# A helical minibinder for *Rhodobacter capsulatus* NifQ

Target sequence, NifQ: MLHFPDPFATGPGPVIPAEALGFILAQGLRECAAGLGPLTARLGLSGADLAALRDRFAPGLELPDLDLPRPEAGPDQQAIETLILWRAGVATPEARWLAAILARRSMETRHLWEDLGLPSRPWLSGMIAHFLPGLAAANARNMRWKKFFYRQICSDAAFSLCLSPSCDDCDERAACFAPD

Starting binder, 73 residues: NHIFTKEEKRILFTVAAMIREILKEKRERGSDFTEADFRYIRNLIEEFEQAVEENRSHEAYALLKEIMDLLMR

Backbone model:
Amino acid sequence: MLHFPDPFATGPGPVIPAEALGFILAQGLRECAAGLGPLTARLGLSGADLAALRDRFAPGLELPDLDLPRPEAGPDQQAIETLILWRAGVATPEARWLAAILARRSMETRHLWEDLGLPSRPWLSGMIAHFLPGLAAANARNMRWKKFFYRQICSDAAFSLCLSPSCDDCDERAACFAPD
Amino acid sequence: NHIFTKEEKRILFTVAAMIREILKEKRERGSDFTEADFRYIRNLIEEFEQAVEENRSHEAYALLKEIMDLLMR
């Protein structure tokens, strides 16, 4: 049984990493209801993976599109997913689901925590620290997550983990991929 | 099939480089992979790079999925 937060609270409650997945599913459902596409496309997961994620984190929630495969993703999404899986530090189903979700939502223009439907930025970081501890350790300077991802895949083929973040509120993705 | 831009190919070759680092770490730290497993995955990486170079996008993405499924098993 999930706990029931205080209905009179004026801000986000304490970060509960397992509940973050519930918020993410709810946001995906809102986008489906708004006609933006099937849930598999909104979250970057197959219907089978969505069902498994639901059973673990939001049992009883009805989901559409559970018979659909994972949609094909472009190069940026593939690279971010691979980066997250490389750095995850664990090989759990939760890590695989989150890598796909985080990569898919990093294709959107809004702040990642906001786009995921999370109550705040600490919810995003708390979720990552819990389910993807190696990734949390890799972002030691606590850069905004989407900026961290794009910086890592923008680095040339001579990979080293960049631990010195640039300005937190600067440059969009396009600036990172500008030609030399 | 999608024709990859120069930037997209650079990103996908970066993915291949990350995968080679994963393989190197598995060899150096030990794993349940046999020498046949390492050879098979290395061949898949080469096929992936070839598919990217030749703009065979559906094959490239299928190869990437297979590689990552093997590495994250």
């Amino acid at each position: 049984m999930l706990h029931f937060p205080d209905p009179f609270a004026t801000g986000p409650g304490p970060v509960i990493p397992a509940e973050a997945l519930g918020f993410i599913l709810a946001q995906g459902l809102r986008e489906c209801a708004a006609g933006l596409g099937p849930l598999t496309a909104r979250l970057g997961l197959s219907g089978a993976d969505l069902a498994a994620l639901r059973d673990r984190f939001a049992p009883g929630l009805e989901l559409p599109d559970l018979d659909l495969p994972r949609p094909e993703a472009g190069p940026d999404q593939q690279a971010i997913e691979t980066l997250i899986l490389w750095r995850a530090g664990v090989a759990t189903p939760e890590a695989r689901w989150l890598a796909a979700i985080l990569a898919r939502r990093s294709m959107e223009t809004r702040h990642l925590w906001e786009d995921l439907g999370l109550p705040s930025r600490p919810w995003l970081s708390g979720m990552i620290a819990h389910f993807l501890p190696g990734l949390a350790a890799a972002n030691a300077r606590n850069m905004r997550w989407k900026k961290f991802f794009y910086r890592q895949i923008c680095s040339d083929a001579a990979f080293s983990l960049c631990l010195s973040p640039s300005c937190d509120d600067c440059d969009e993705r396009a600036a990172c991929f500008a030609p030399d | 099939n999608h024709i990859f831009t120069k930037e997209e190919k650079r990103i996908l070759f970066t993915v291949a480089a990350m995968i080679r680092e994963i393989l190197k770490e598995k060899r150096e730290r030990g794993s349940d992979f046999t020498e046949a497993d390492f050879r098979y995955i290395r061949n898949l990486i080469e096929e992936f790079e070839q598919a990217v170079e030749e703009n065979r996008s559906h094959e490239a993405y299928a190869l990437l999925k297979e590689i990552m499924d093997l590495l994250m098993r």

The site centred on a NifQ helix presenting Pro75, Gln78, Ala79, Thr82, Leu83, Leu85 and Trp86, a largely nonpolar strip flanked by loops. The binder's first helix ran along it, from Glu8, Ile11 and Leu12 at target Pro75 to Met18, Glu21 and Ile22 at target Trp86. Its third helix laid Tyr61 and Leu64 against target Gln78, and Met68 and Met72 against target Leu85.

All structures and binding outcomes described here were computed rather than measured. Each mutant was made from, and compared with, the best design so far, called the incumbent.

## E7I+E21K+M72L

The E7I+E21K+M72L mutant was predicted to be less able to bind NifQ and was set aside. Binder Ile7 only grazed target Ser160, Lys21 still lay against target Trp86, and Leu72 kept target Leu85 while adding Ala91. Elsewhere, some packing on target Asp76 and Thr82 was lost, but the contacts singled out no one substitution as the cause.

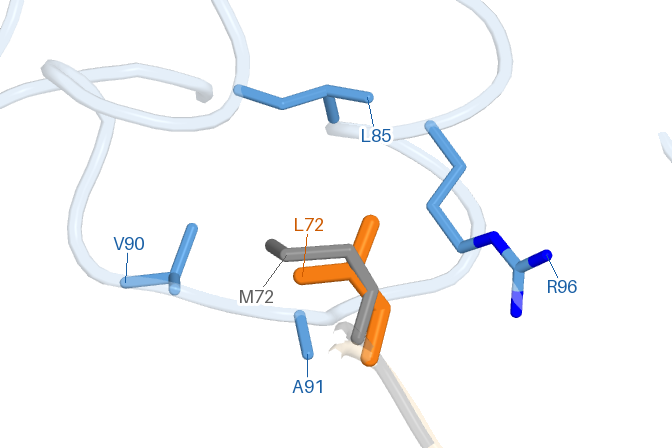
M72L beside target Leu85, Val90, Ala91 and Arg96, with the old side chain gray, the new one orange and target residues blue. Dashes in these pictures mark polar contacts in a single prediction; a bond that most other predictions lack is treated as absent in the text.

## R10K

Predicted binding after R10K was on par with that of the incumbent, which was retained. Binder Arg10 had lacked a steady partner, whereas Lys10 formed a salt bridge with target Asp156. An ion pair must repay the cost of shedding water, which may explain why this one brought no net gain.

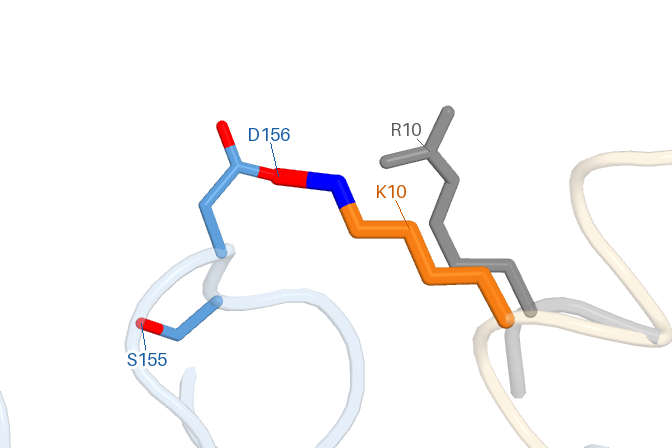
R10K beside target Ser155 and Asp156.

## I19K+I22M

The computed effect of I19K+I22M was slightly favorable, and this mutant became the incumbent. Binder Lys19 rested against target Thr82, which Ile19 had only brushed, and Met22 reached target Leu85 as well as Trp86. Binder Met72 also gained target Ala91 and Arg96. Long, flexible side chains plausibly reached the surface better than branched isoleucine, although the two contributions were not separated.

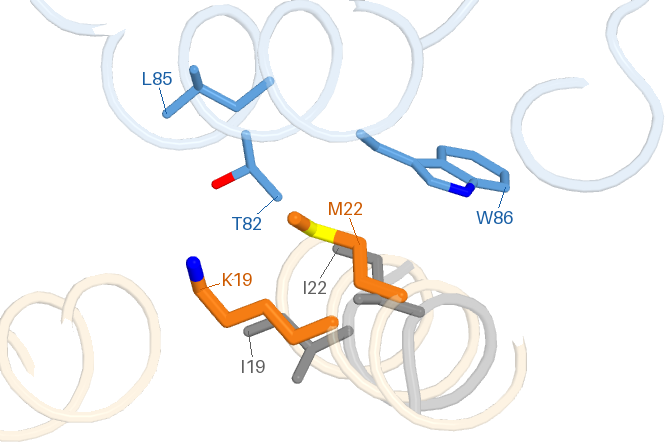
I19K and I22M beside target Thr82, Leu85 and Trp86.

## M68L

M68L was expected to leave the binder far less able to bind, so Met68 stayed. The methionine had spanned target Thr82 and Leu85, while leucine reached only Leu85. Binder Tyr61 also lost target Glu72 and Gln78, and binder Met72 lost target Leu85. Since the Thr82 contact had lapsed harmlessly with R10K, the likelier explanation was that the shorter, branched side chain unsettled the third helix more widely.

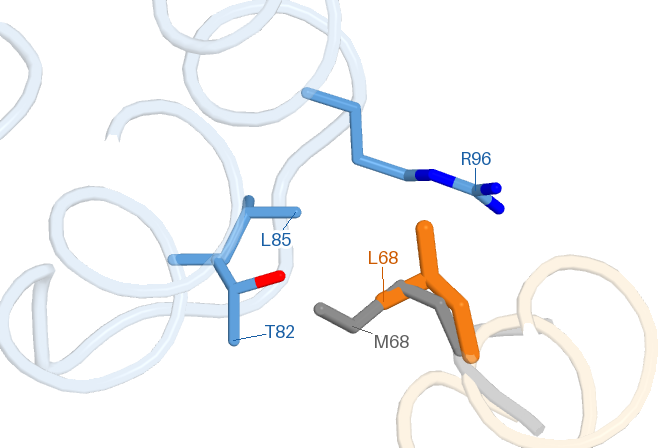
M68L beside target Thr82, Leu85 and Arg96.

## K19A+L64Y+M68Q

Modelled binding after K19A+L64Y+M68Q was far worse than the incumbent's, and the mutant was dropped. The replaced side chains had covered target Gln78, Thr82 and Leu85. The mutant could not be placed reliably, so its contacts were unknown. Trimming binder residue 19 and making residue 68 polar may have removed useful packing.

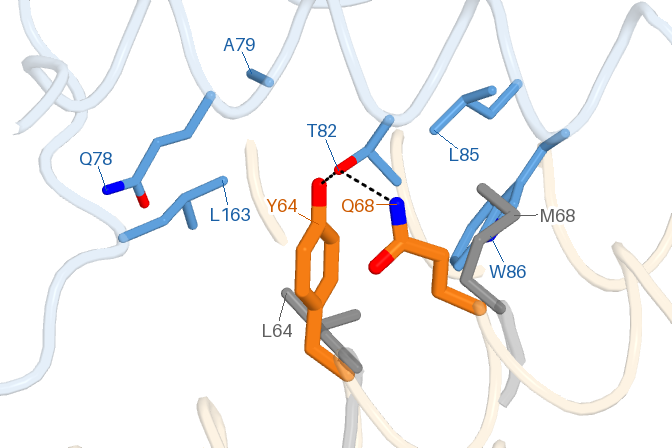
L64Y and M68Q with target Gln78, Thr82, Leu85 and Trp86, the old binder overlaid on the new pose.

## E8V+L12Y+M72E

E8V+L12Y+M72E was computed to be strongly unfavorable and was not kept. Binder Glu8 and Leu12 had rested on target Pro75, and Met72 on target Leu85, Ala91 and Arg96. Both ends of the interface were thus altered at once, and without a trustworthy model of the complex the cause remained open.

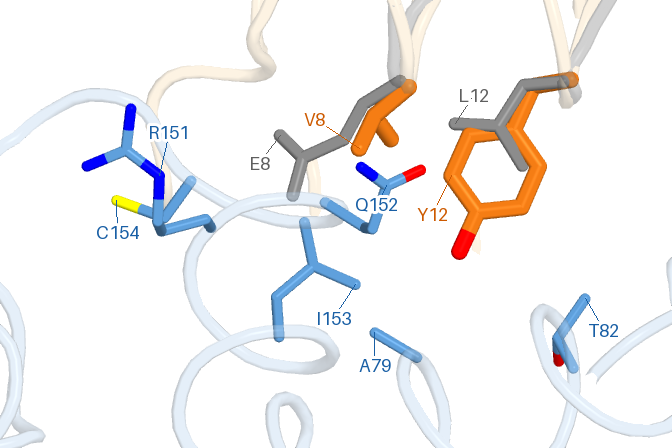
E8V and L12Y with target Ala79, Thr82, Ile153 and Cys154, the old binder overlaid on the new pose.

## D69W+M72Y

The D69W+M72Y mutant was predicted to bind far less well, and the incumbent stood. Binder Asp69 had formed a salt bridge with target Arg96, against which binder Met72 also lay. Removing that charge while adding two bulky rings may have disrupted this corner, but the mutant's placement was too uncertain to tell.

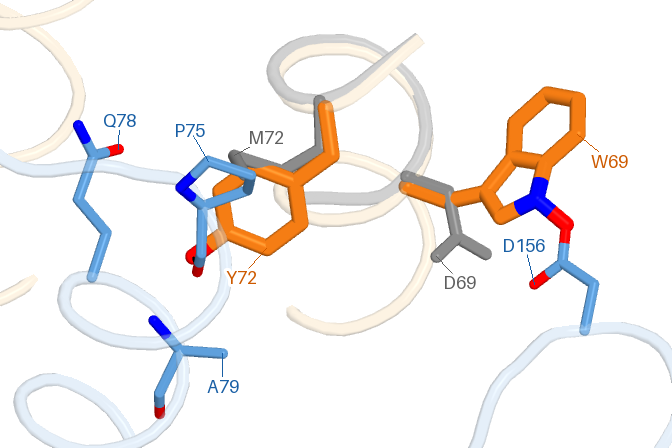
D69W and M72Y with target Pro75, Gln78, Ala79 and Asp156, the old binder overlaid on the new pose.

## E7R

Predicted binding after E7R was better than the incumbent's, and the substitution was carried forward. Binder Glu7 had made no lasting contact, whereas Arg7 formed a salt bridge with target Asp76. Nearby, binder Ile11 gained packing against target Ile153. Replacing an acid with a long, positive side chain probably suited this acidic end of the target helix.

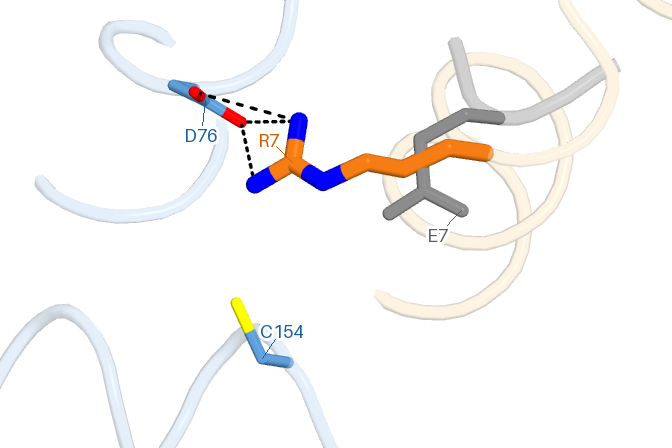
E7R beside target Asp76 and Cys154.

## K65R+R73Q

The modelled effect of K65R+R73Q was neutral, and the pair was not adopted. Neither binder position engaged the target steadily before or after. Distant new contacts, including those of binder Arg10 with target Leu161 and Leu163, brought no evident advantage.

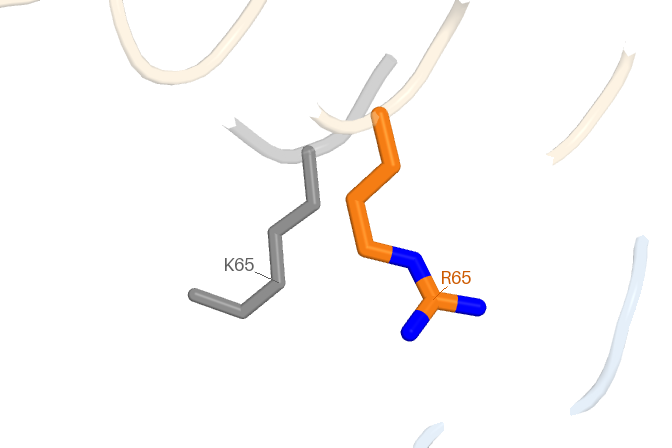
K65R, with no target residue near enough to be drawn.

## T14I

T14I was expected to leave the binder just as able to bind, so Thr14 remained. Threonine had skimmed target Asp156 and Ala157, while isoleucine settled against target Phe159. That nonpolar contact may have been offset as binder Ile11 lost target Ile153.

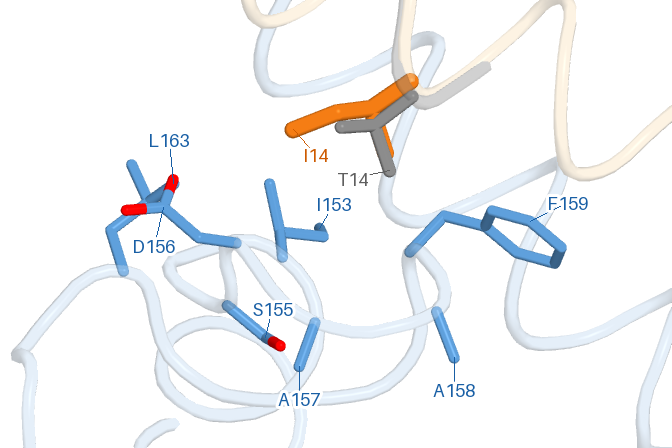
T14I amid target Ile153, Asp156, Ala157 and Phe159.

## H58I

Computed binding after H58I matched that of the incumbent, which was kept. Binder His58 had made only glancing contact with target Glu72, and isoleucine found no steady partner. The histidine therefore seemed to contribute little in this setting.

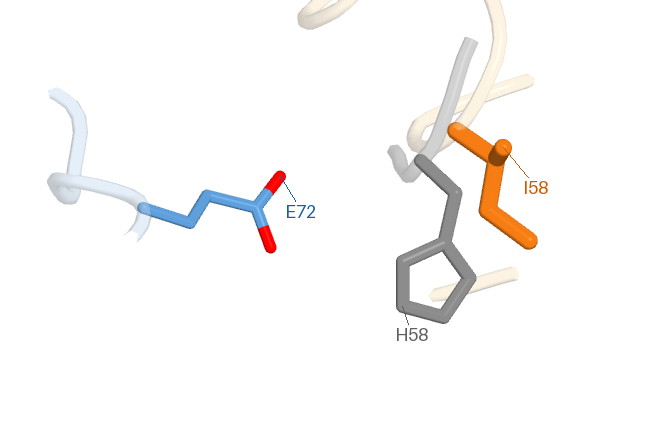
H58I beside target Glu72.

## T14W+L64F+M72W

T14W+L64F+M72W was neutral in the predictions and was not carried forward. Binder Trp14 lay against target Ala79, Leu83, Ile153 and Asp156, where threonine had hardly engaged. Binder Phe64 kept target Gln78, and Trp72 added target Val90 and Ala95. However, the binder shifted, and its Ile11, Val15 and Met18 each lost packing, suggesting that the large rings traded old contacts for new.

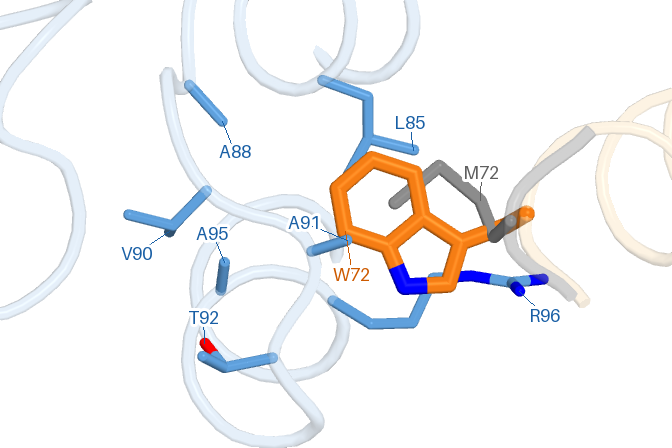
M72W amid target Leu85, Val90, Ala91, Ala95 and Arg96.

## M72D

The M72D mutant was predicted to bind about as well as the incumbent and did not replace it. Binder Asp72 kept target Leu85, gave up Ala91 and made a backbone hydrogen bond with target Arg96. The binder shifted, taking its Met68 off target Thr82 and Leu85. The contacts did not explain why this cost so little, but methionine at binder position 72 appeared dispensable.

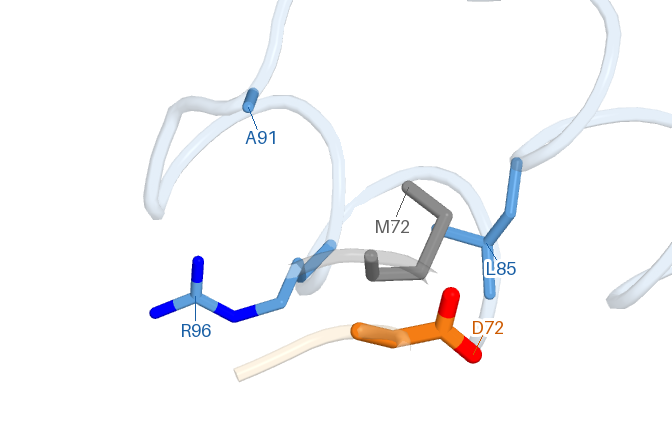
M72D beside target Leu85, Ala91 and Arg96.

## R10K+K65L

Modelled binding after R10K+K65L was level with the incumbent's, so neither substitution was kept. Binder Arg10, by now paired with target Asp156, gave way to a lysine that paired with target Glu172 and touched Cys176. Binder Leu65 brushed target Arg70, where lysine had made no steady contact. One salt bridge apparently stood in for another.

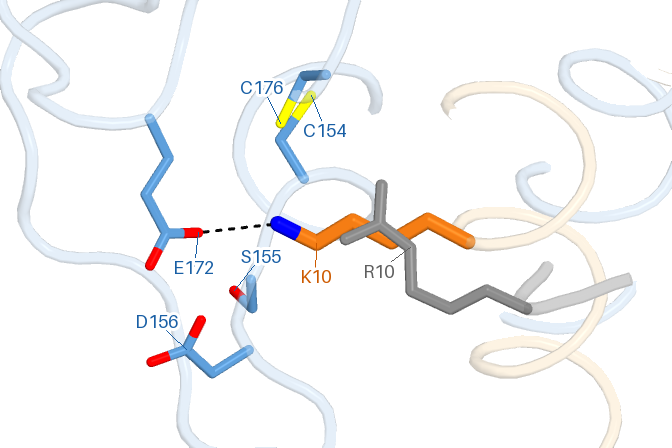
R10K beside target Asp156, Glu172 and Cys176.

## F4Y+L64S+K65R

The predicted effect of F4Y+L64S+K65R was favorable, and this mutant became the incumbent. Binder Tyr4 rested on target Pro75, which Phe4 no longer touched steadily. Binder Ser64 replaced leucine's packing on target Gln78 with a hydrogen bond, a natural match for an amide. Binder residue 65, previously unengaged, formed a salt bridge with target Glu81, though close to the like charge of target Arg70. K65R had made no such bridge alongside R73Q, so it may have depended on its companions, and no substitution could be credited alone.

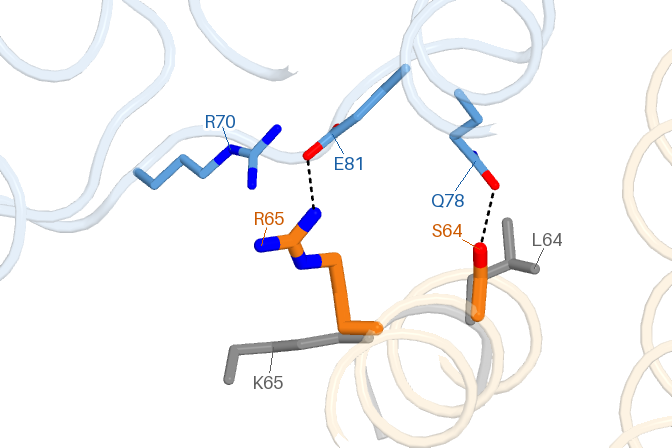
L64S and K65R beside target Arg70, Gln78 and Glu81.

## T14D

T14D was expected to leave binding about unchanged and was not adopted. Binder Asp14 lay against target Phe159, as threonine did in the incumbent. Together with the isoleucine and tryptophan mutants, this suggested a position with little preference for size or charge.

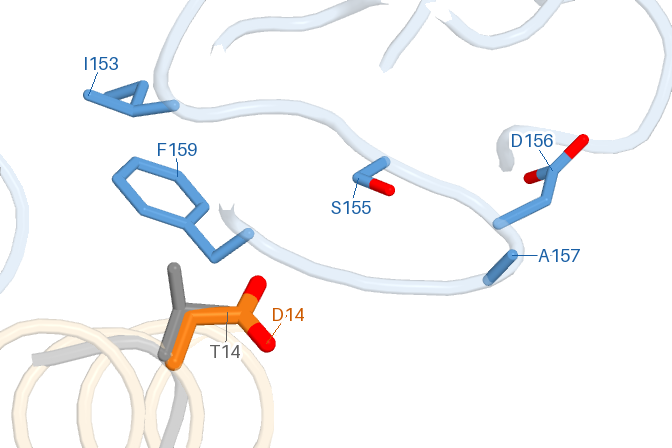
T14D amid target Ile153, Asp156, Ala157 and Phe159.

## M18F

Computed binding after M18F was comparable to the incumbent's, and Met18 stayed. Phenylalanine preserved the contacts with target Thr82, Leu83 and Trp86 and exchanged target Ala79 for Phe159. Either large nonpolar side chain seemed able to cover this patch.

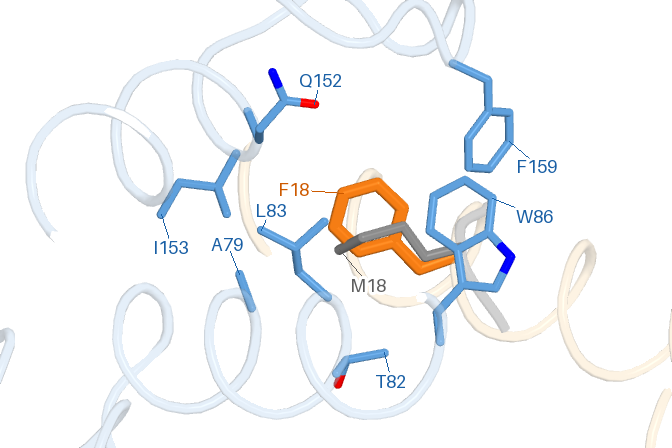
M18F amid target Ala79, Thr82, Leu83, Trp86 and Phe159.

## Y61Q+M68Y+M72H

Y61Q+M68Y+M72H was modelled as neutral, leaving the incumbent in place. Binder Tyr61 had covered target Glu72, Ala73 and Gln78, whereas glutamine kept Glu72 and hydrogen-bonded to the Ala73 backbone. Binder Tyr68 made only light contacts in place of methionine's packing, and His72 retained target Leu85 and Arg96. New hydrogen bonds, including that from binder Arg65 to the backbone of target Arg70, may have compensated for the looser packing.

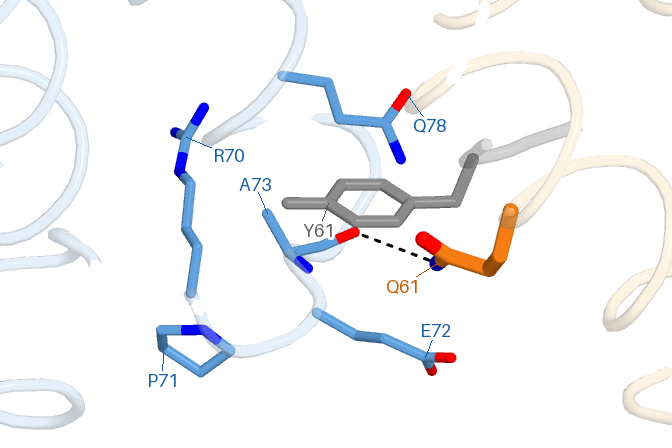
Y61Q beside target Arg70, Glu72, Ala73 and Gln78.

## The resulting design

The best design carried F4Y+E7R+I19K+I22M+L64S+K65R. It was predicted to bind far better than the starting binder, with a confidently modelled interface.

Final sequence: NHIYTKREKRILFTVAAMKREMLKEKRERGSDFTEADFRYIRNLIEEFEQAVEENRSHEAYALSREIMDLLMR

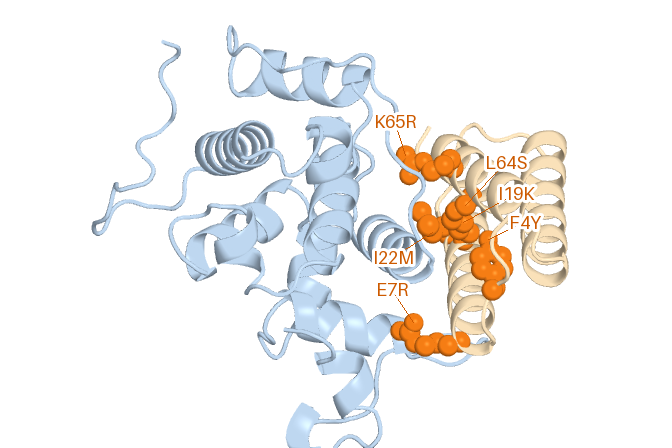
The whole final complex, with NifQ pale blue, the binder pale orange and side chains that differ from the start as orange spheres.

## What NifQ asked of a binder

The predictions favored a nonpolar core along the target helix. Binder Ile11 and Leu12 covered target Pro75, with Tyr4 alongside, and Val15 met target Ala79. Methionine or phenylalanine at binder position 18 covered target Leu83 and Trp86. Long, flexible side chains suited target Thr82 and Leu85, as supplied by binder Met68 and, with a slight joint benefit, Lys19 and Met22.

Around this core, the predictions favored matched polar partners. The clearest case was binder Arg7 opposite target Asp76. Binder Ser64 facing target Gln78 and Arg65 facing target Glu81 were supported as a set with Tyr4. Binder positions 10, 14, 58 and 72 tolerated at least some change, and extra contacts with the target loop around Asp156 and Phe159 brought no predicted gain.

The plainest substitution to avoid was leucine at binder position 68. The predictions also disfavored E7I+E21K+M72L and, much more strongly, K19A+L64Y+M68Q, E8V+L12Y+M72E and D69W+M72Y. These argued for caution in disturbing the packing on target Pro75, Thr82 and Leu85 or the charge pairing at target Arg96, though only as combinations.